Target, a YjbQ family protein from Thermoprotei (possibly a single domain): MPNVLEIPMKGEYDVYDITHEISKYAKENNVQNGIIIVYSKDPLVRFITIEYDADLLLDFKKLLSEIAGDNRFLKASILSPSITIPVINGRLELGSFQQIVVLDLNEREGTRKICFLAVEY

Starting binder, a nanobody: QVQLVESGGGLVRTGGSLRLSCAASGSDFSGYAFKWYRQAPGLQREWIATIGRSGRVLYASSVEGRFTGSRENEETVYLYLNNLEPEDTAVYYCEVGRRGSPDSYWGQGTQVTVSS

In silico complex, binder last:
């Protein structure tokens, strides 16, 4: 059963590190070994695994523009609408310097809905 | 070879301020981001800020508006802790690592204690 997190975001390539919220969801739902699926139905909300570093994220935004120009839907199409994170012994299996980042490609500020679904083994 | 040393911790009253420092040596850190973490007794380590190579800073929501990170140069970063509360009591750690590498370097930590 998915939990829904509402995050106010500014649009215009705004970013949010959601790693803490995923860890909290796993703890509150007593997920010891399994996976957490994180997704959004918003066609302009996407997920990347990246270091939450302003300089790197700026480089990433430039890369997206080099690949897709000014088309925000084309940018969204090459990014993931969901991400799957393993949980082992109650901990997220993330690599060094990796955080799960929400990217907001909407033009205007608003509240974005992020859904969590756990599957245990 | 690579060493990180945190300093500037101490005992401070609620509402007080501290400046923490992290000094790195033993390599060229010009392309590296520095991260600040804290760990209170019995809790897991909490990420609080990342200071990029240019000095741009991203903050955890728990500290945004109260803490300010800055970068003096490629080897030294600061964390200014303002409006401190007892729940900010923790050991504060600095980490530096390479983009795209599993290796990272950590300091020994500096204790911050906030009394009521």
């Amino acid at each position: 059963m998915p939990n829904v997190l509402e995050i106010p975001m500014k649009g215009e390539y705004d970013v949010y590190d959601i790693t803490h919220e995923i860890s909290k969801y796993a703890k509150e739902n007593n997920v010891q070994n399994g996976i957490i699926i994180v997704y959004s139905k918003d066609p302009l909300v996407r997920f990347i695994t990246i270091e939450y570093d302003a300089d790197l994220l700026l480089d990433f935004k430039k890369l997206l523009s080099e690949i897709a120009g000014d088309n925000r839907f084309l940018k969204a199409s090459i990014l993931s609408p969901s991400i799957t994170i393993p949980v082992i012994n109650g901990r997220l299996e993330l690599g060094s310097f990796q955080q799960i980042v929400v990217l907001d490609l909407n033009e205007r500020e608003g509240t974005r809905k992020i859904c969590f679904l756990a599957v245990e083994y | 070879q690579v060493q990180l040393v945190e300093s500037g911790g101490g005992l401070v009253r609620t509402g007080g301020s501290l400046r923490l420092s992290c000094a790195a040596s033993g390599s060229d850190f010009s392309g590296y981001a520095f991260k600040w973490y804290r760990q209170a007794p019995g809790l897991q380590r909490e990420w609080i800020a990342t200071i990029g190579r240019s000095g741009r800073v991203l903050y955890a929501s728990s500290v945004e508006g109260r803490f300010t990170g800055s970068r003096e140069n490629e080897e030294t970063v600061y964390l200014y802790l303002n409006n401190l509360e007892p729940e900010d009591t923790a050991v504060y750690y600095c980490e530096v690592g390479r983009r795209g590498s599993p290796d990272s370097y950590w300091g020994q930590g500096t204790q911050v204690t906030v009394s009521s």

The site centers on the target's Glu51, Tyr52 and Asp53, the helix that follows with Ala54, Asp55, Leu56 and Asp59, and a loop carrying Phe97. It mixes acidic and nonpolar side chains. Residues are numbered sequentially along each chain, not by an antibody scheme.

All structures here are modeled, so every binding effect is a prediction rather than a measurement. Each design is built from, and compared with, the best one so far, called the parent.

## Design 1: positions 95 and 97

Changing glutamate 95 to leucine and glycine 97 to arginine, both in CDR3, improves predicted binding. Leu95 lies against the target's Phe97, as the glutamate did, but brings no charge to the ring. Gly97 only grazed that ring, whereas Arg97 rests on it and forms a salt bridge with the target's Glu51.

Elsewhere, the binder's Gln44 meets the target's Arg91, and Arg99 replaces Arg53 as the binder's partner for the target's Asp59, while a few other contacts lapse. The two substitutions share the credit, and both carry forward.

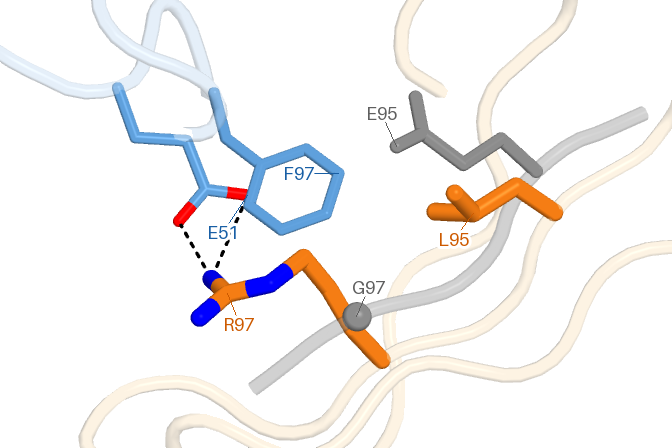
Glutamate 95 to leucine and glycine 97 to arginine, with old side chains gray, new ones orange, and the target's Glu51 and Phe97 blue. In every panel, a dashed line is a polar contact in that particular model; the text follows the consensus of the predictions, so the two can differ.

## Design 2: position 97

For the arginine 97 to leucine variant, predicted affinity falls sharply, and the model finds no reliable binding arrangement. Leucine could suit the target's Phe97, but it cannot pair with Glu51, which probably accounts for part of the loss. Arg97 stays.

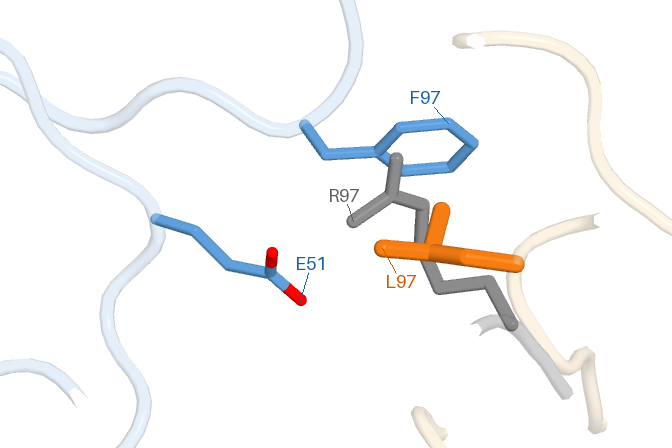
Arginine 97 to leucine, overlaid on the parent's pose beside the target's Glu51 and Phe97.

## Design 3: positions 31 and 33

The CDR1 variant with glycine 31 to asparagine and alanine 33 to serine shows better predicted binding. Position 31 has no consistent target contact before or after. Ala33 brushed the target's Asp53, and Ser33 brushes Glu51 as well, while the binder's Arg99 loses contact with the target's Leu56. A small hydroxyl may suit these acidic neighbors, but such light contacts do not explain the gain. Both substitutions join the parent.

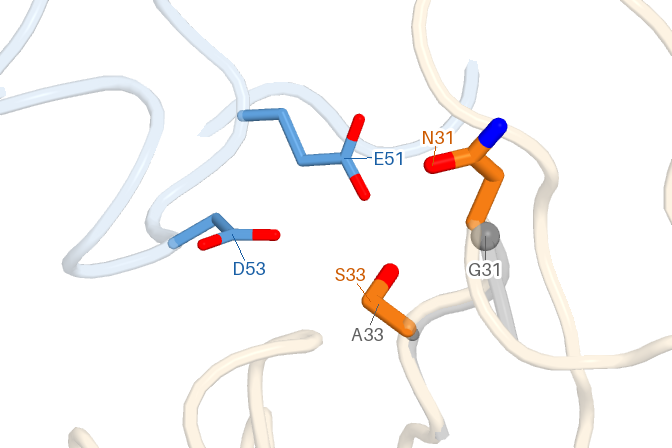
Glycine 31 to asparagine and alanine 33 to serine, with the target's Glu51 and Asp53.

## Design 4: position 95

With leucine 95 to lysine, the binder is expected to bind much less tightly. Leucine lay against the target's Phe97, but lysine finds no stable partner. The binder's Lys35 also leaves that ring, and its framework residues Gln44 and Trp47 lose the target's Arg91 and Gln99. A charge seems poorly tolerated here, and Leu95 remains.

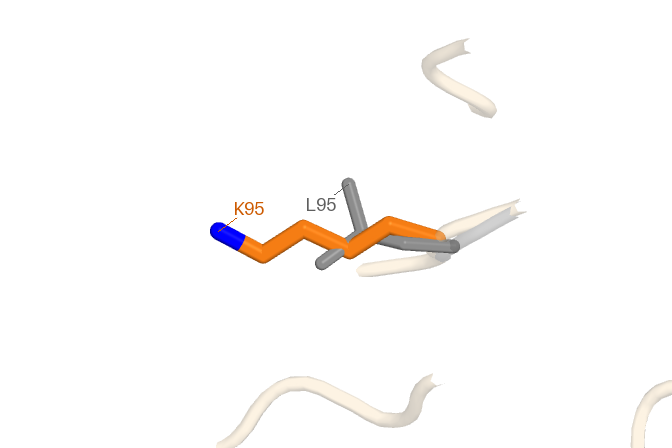
Leucine 95 to lysine, with the parent overlaid on the new pose and no target residue near enough to draw.

## Design 5: positions 33 and 35

The variant combining serine 33 to glutamate with lysine 35 to methionine is predicted to perform far worse than the parent, and its placement is uncertain. Methionine cannot keep Lys35's salt bridge to the target's Glu51, and Glu33 would bring negative charge toward the target's Glu51 and Asp53. Either could be responsible, and neither is kept.

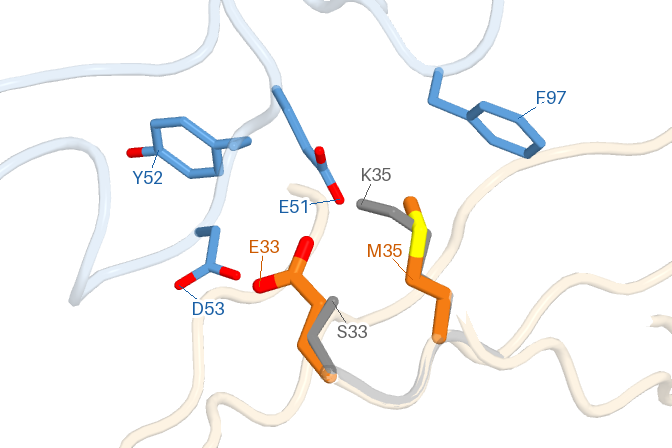
Serine 33 to glutamate and lysine 35 to methionine, overlaid on the parent's pose near the target's Glu51, Tyr52, Asp53 and Phe97.

## Design 6: position 97

For arginine 97 to methionine, computed binding is weaker than the parent's. Methionine keeps the contact with the target's Phe97 but gives up Glu51. The binder's Thr50 loses its hydrogen bond to the backbone of the target's Tyr52, although Arg99 regains the target's Leu56. The penalty is smaller than with leucine, perhaps because an unbranched, flexible chain better mimics arginine's stem. Arginine is retained.

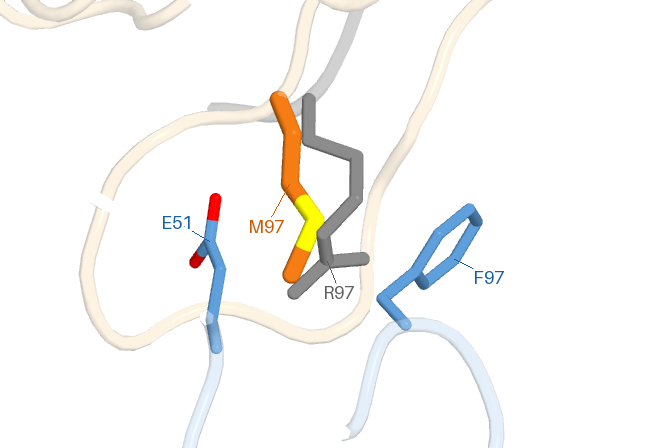
Arginine 97 to methionine beside the target's Glu51 and Phe97.

## Design 7: position 95

Returning leucine 95 to glutamate greatly worsens predicted binding and leaves no dependable model of the complex. This reversal isolates one half of design 1 and shows that leucine matters in the present parent, which keeps it. Since both charges fare badly, the spot beside the target's Phe97 appears to prefer a nonpolar side chain.

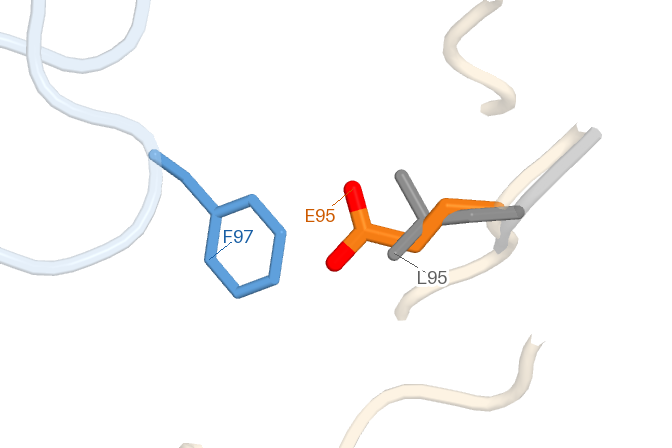
Leucine 95 to glutamate, overlaid on the parent's pose next to the target's Phe97.

## Design 8: position 97

For the arginine 97 to aspartate variant, predicted affinity drops steeply, with no trustworthy pose. Aspartate likely repels the target's Glu51, which arginine attracted, and offers little surface to Phe97. The parent is unchanged.

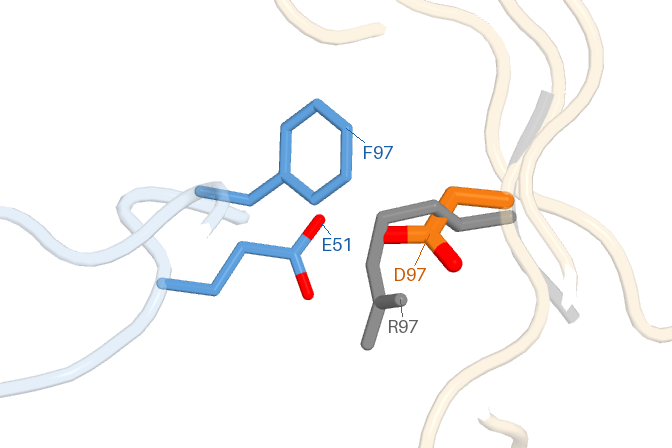
Arginine 97 to aspartate near the target's Glu51 and Phe97.

## Design 9: position 58

The leucine 58 to glycine variant shows much poorer predicted binding. In CDR2, Leu58 covers the target's Tyr52, Asp53 and Ala54, whereas glycine only skims Tyr52. The binder's Ser61 gains a hydrogen bond to the target's Glu21, and Ser62 meets the target's His20, but these apparently cannot replace the lost packing. Leu58 stays.

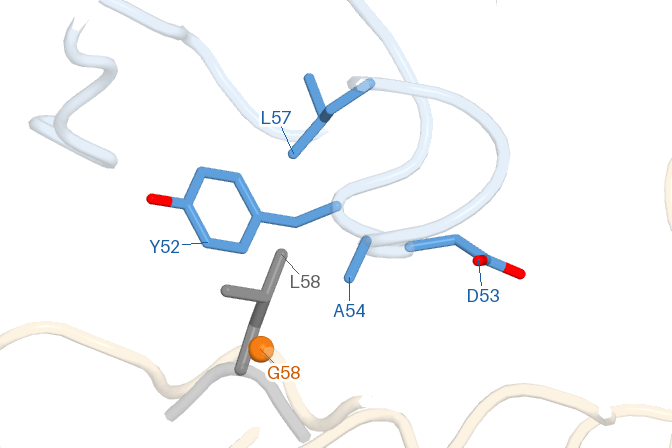
Leucine 58 to glycine, with the target's Tyr52, Asp53, Ala54 and Leu57.

## Design 10: positions 97 and 99

With arginine 97 to glycine and arginine 99 to tyrosine, the binder is expected to bind less tightly. Gly97 holds neither Glu51 nor Phe97 of the target. Tyr99 trades a salt bridge with the target's Asp59 for a hydrogen bond and also leans on Leu56. The binder's Ser33 and Arg53 pick up bonds to the target's Glu51 and Asp59, respectively, while Trp47 loses the target's Gln99. The lost contacts at position 97 are the likelier cause, and the pair is dropped.

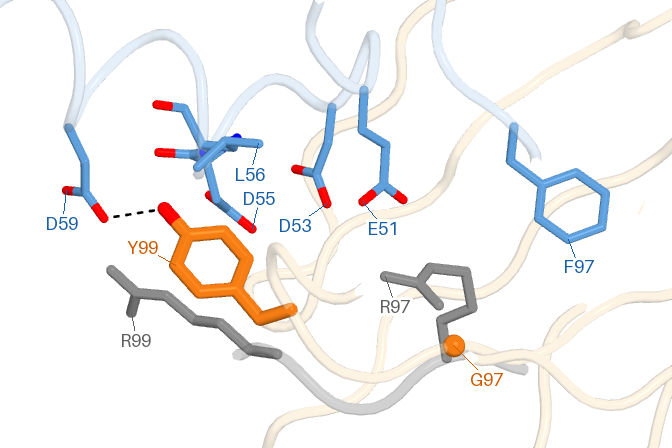
Arginine 97 to glycine and arginine 99 to tyrosine, with the target's Glu51, Asp53, Asp55, Leu56, Asp59 and Phe97.

## Design 11: positions 50 and 52

The CDR2 variant carrying threonine 50 to aspartate and glycine 52 to isoleucine is predicted to perform far worse than the parent and cannot be placed reliably. Thr50 hydrogen-bonds to the backbone of the target's Tyr52 and packs against Tyr52 and Asp53, while Gly52 lies just within reach of the target's Asp53 and Asp55. Aspartate may be repelled, or isoleucine may not fit. Neither is adopted.

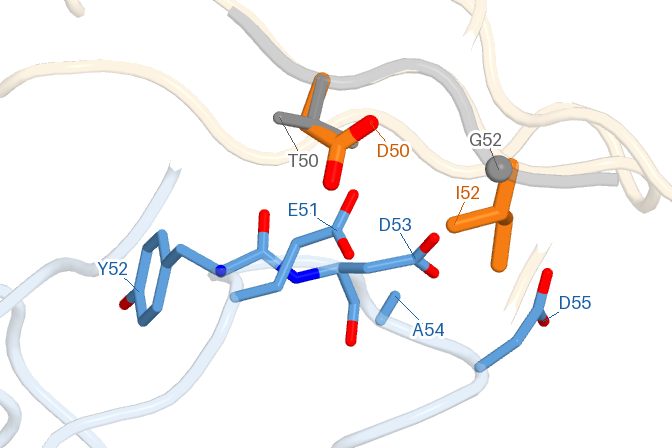
Threonine 50 to aspartate and glycine 52 to isoleucine, overlaid on the parent's pose along the target's Glu51 through Asp55.

## Design 12: position 97

For arginine 97 to glycine alone, computed binding is much weaker than the parent's. Glycine abandons the target's Glu51 and scarcely reaches Phe97. The binder's Ser33 gains a hydrogen bond to that glutamate, but its Trp47, Arg99 and Trp106 lose the target's Gln99, Asp59 and Phe97, respectively. Arg97 stays. Design 10 had the same glycine and suffered less, which suggests that its Tyr99 was helping.

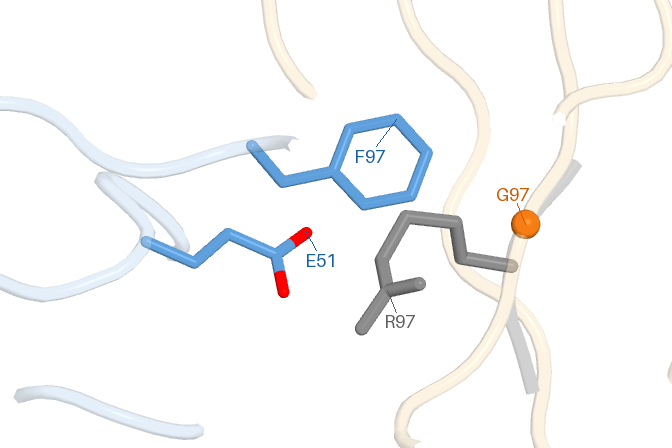
Arginine 97 to glycine beside the target's Glu51 and Phe97.

## Design 13: position 35

Changing lysine 35 to phenylalanine worsens predicted binding by a wide margin. Lysine formed a salt bridge with the target's Glu51 and touched Phe97, whereas the new ring only grazes the target's Tyr52. The binder shifts, and its Arg97 no longer packs against the target's Glu51. Lost charge and added bulk may both contribute, and Lys35 remains.

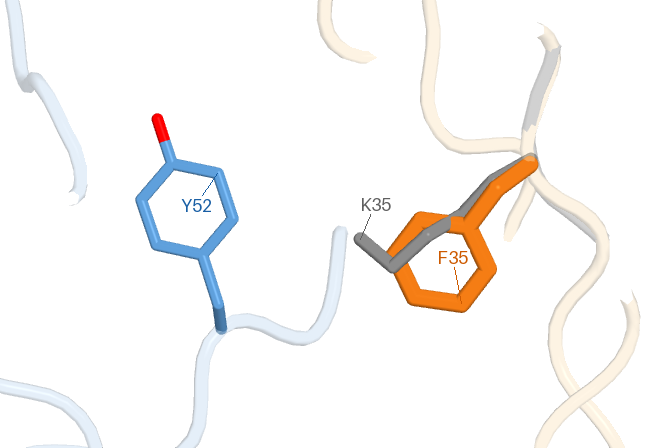
Lysine 35 to phenylalanine near the target's Tyr52, with the parent overlaid on the new pose.

## Design 14: positions 58 and 97

For the variant with leucine 58 to glutamate and arginine 97 to tyrosine, predicted affinity falls far below the parent's, and no convincing pose emerges. Glu58 would put an acid beside the target's Asp53, where leucine packed, and Tyr97 cannot form a salt bridge with the target's Glu51. Their effects cannot be separated, and both are discarded.

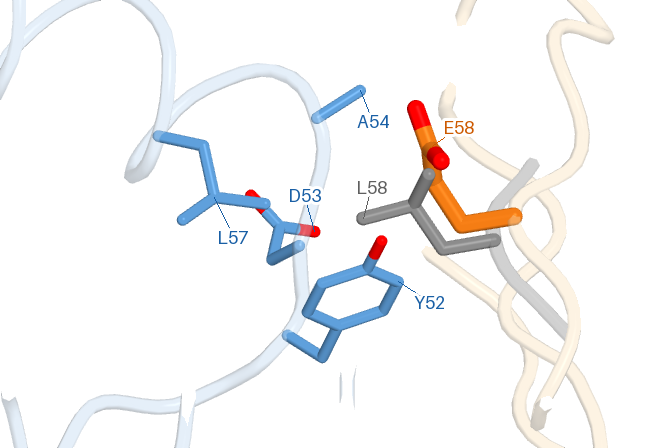
Leucine 58 to glutamate, with the target's Tyr52, Asp53, Ala54 and Leu57.

## Design 15: position 99

The arginine 99 to tryptophan variant shows better predicted binding. The salt bridge to the target's Asp59 disappears, and the indole instead lies against Asp55 and Leu56. The binder's Arg97 loses its packing against the target's Glu51 but keeps the salt bridge. As tyrosine hinted, covering this helix with an aromatic ring seems worth more than the ion pair. Trp99 carries forward.

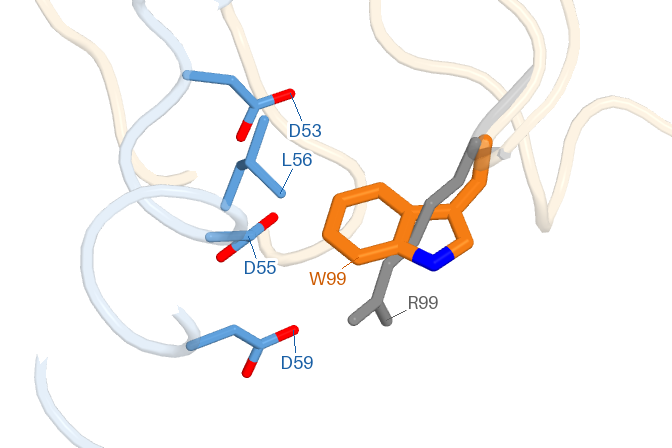
Arginine 99 to tryptophan, with the target's Asp53, Asp55, Leu56 and Asp59.

## Design 16: positions 50 and 53

With threonine 50 to isoleucine and arginine 53 to asparagine, the binder is expected to bind far less tightly, and its position is unresolved. Isoleucine lacks the hydroxyl that bonds to the backbone of the target's Tyr52. Arg53 holds the target's Asp55 through its backbone, which asparagine could also do. Position 50 is therefore the stronger suspect, though it is not tested alone. The parent stands.

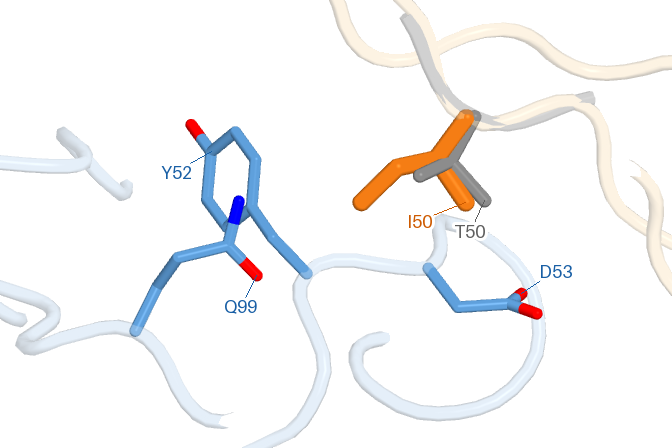
Threonine 50 to isoleucine, overlaid on the parent's pose near the target's Tyr52, Asp53 and Gln99.

## The resulting binder

Design 15 is the best overall. It differs from the start by Asn31, Ser33, Leu95, Arg97 and Trp99, is predicted to bind far better, and has a confidently modeled interface.

Its sequence is: QVQLVESGGGLVRTGGSLRLSCAASGSDFSNYSFKWYRQAPGLQREWIATIGRSGRVLYASSVEGRFTGSRENEETVYLYLNNLEPEDTAVYYCLVRRWGSPDSYWGQGTQVTVSS

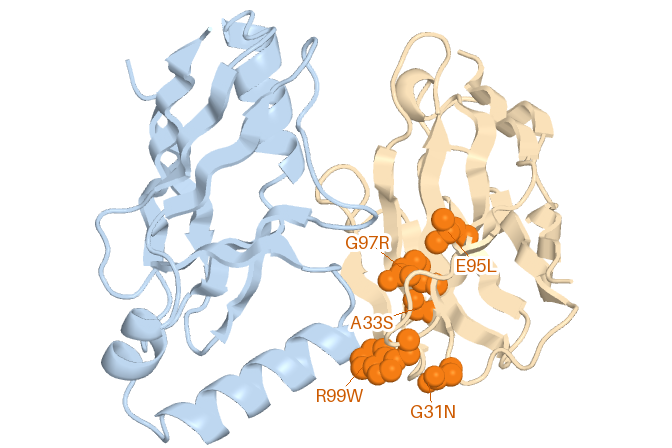
The final complex, with the target pale blue, the binder pale orange, and side chains that differ from the start as orange spheres.

The predictions favor long, positively charged side chains at binder positions 35 and 97, where lysine and arginine pair with the target's Glu51 and rest on its Phe97. They favor nonpolar leucine at 95 against the same ring, leucine at 58 over the target's Tyr52 to Ala54, and a large aromatic at 99 over its Asp55 and Leu56. The binder's Thr50 supplies a hydrogen bond to the target's Tyr52 backbone, while its Arg53, Ser54 and Arg56 hold the target's Asp55, although none of these is varied alone.

The predictions disfavor either charge at 95, removing the side chain at 58, and giving up the positive charge at 35 or 97. With less certainty, because the substitutions come in pairs, they also argue against replacing Thr50, adding bulk at 52, or placing acids at 33 or 58, facing the target's acidic loop.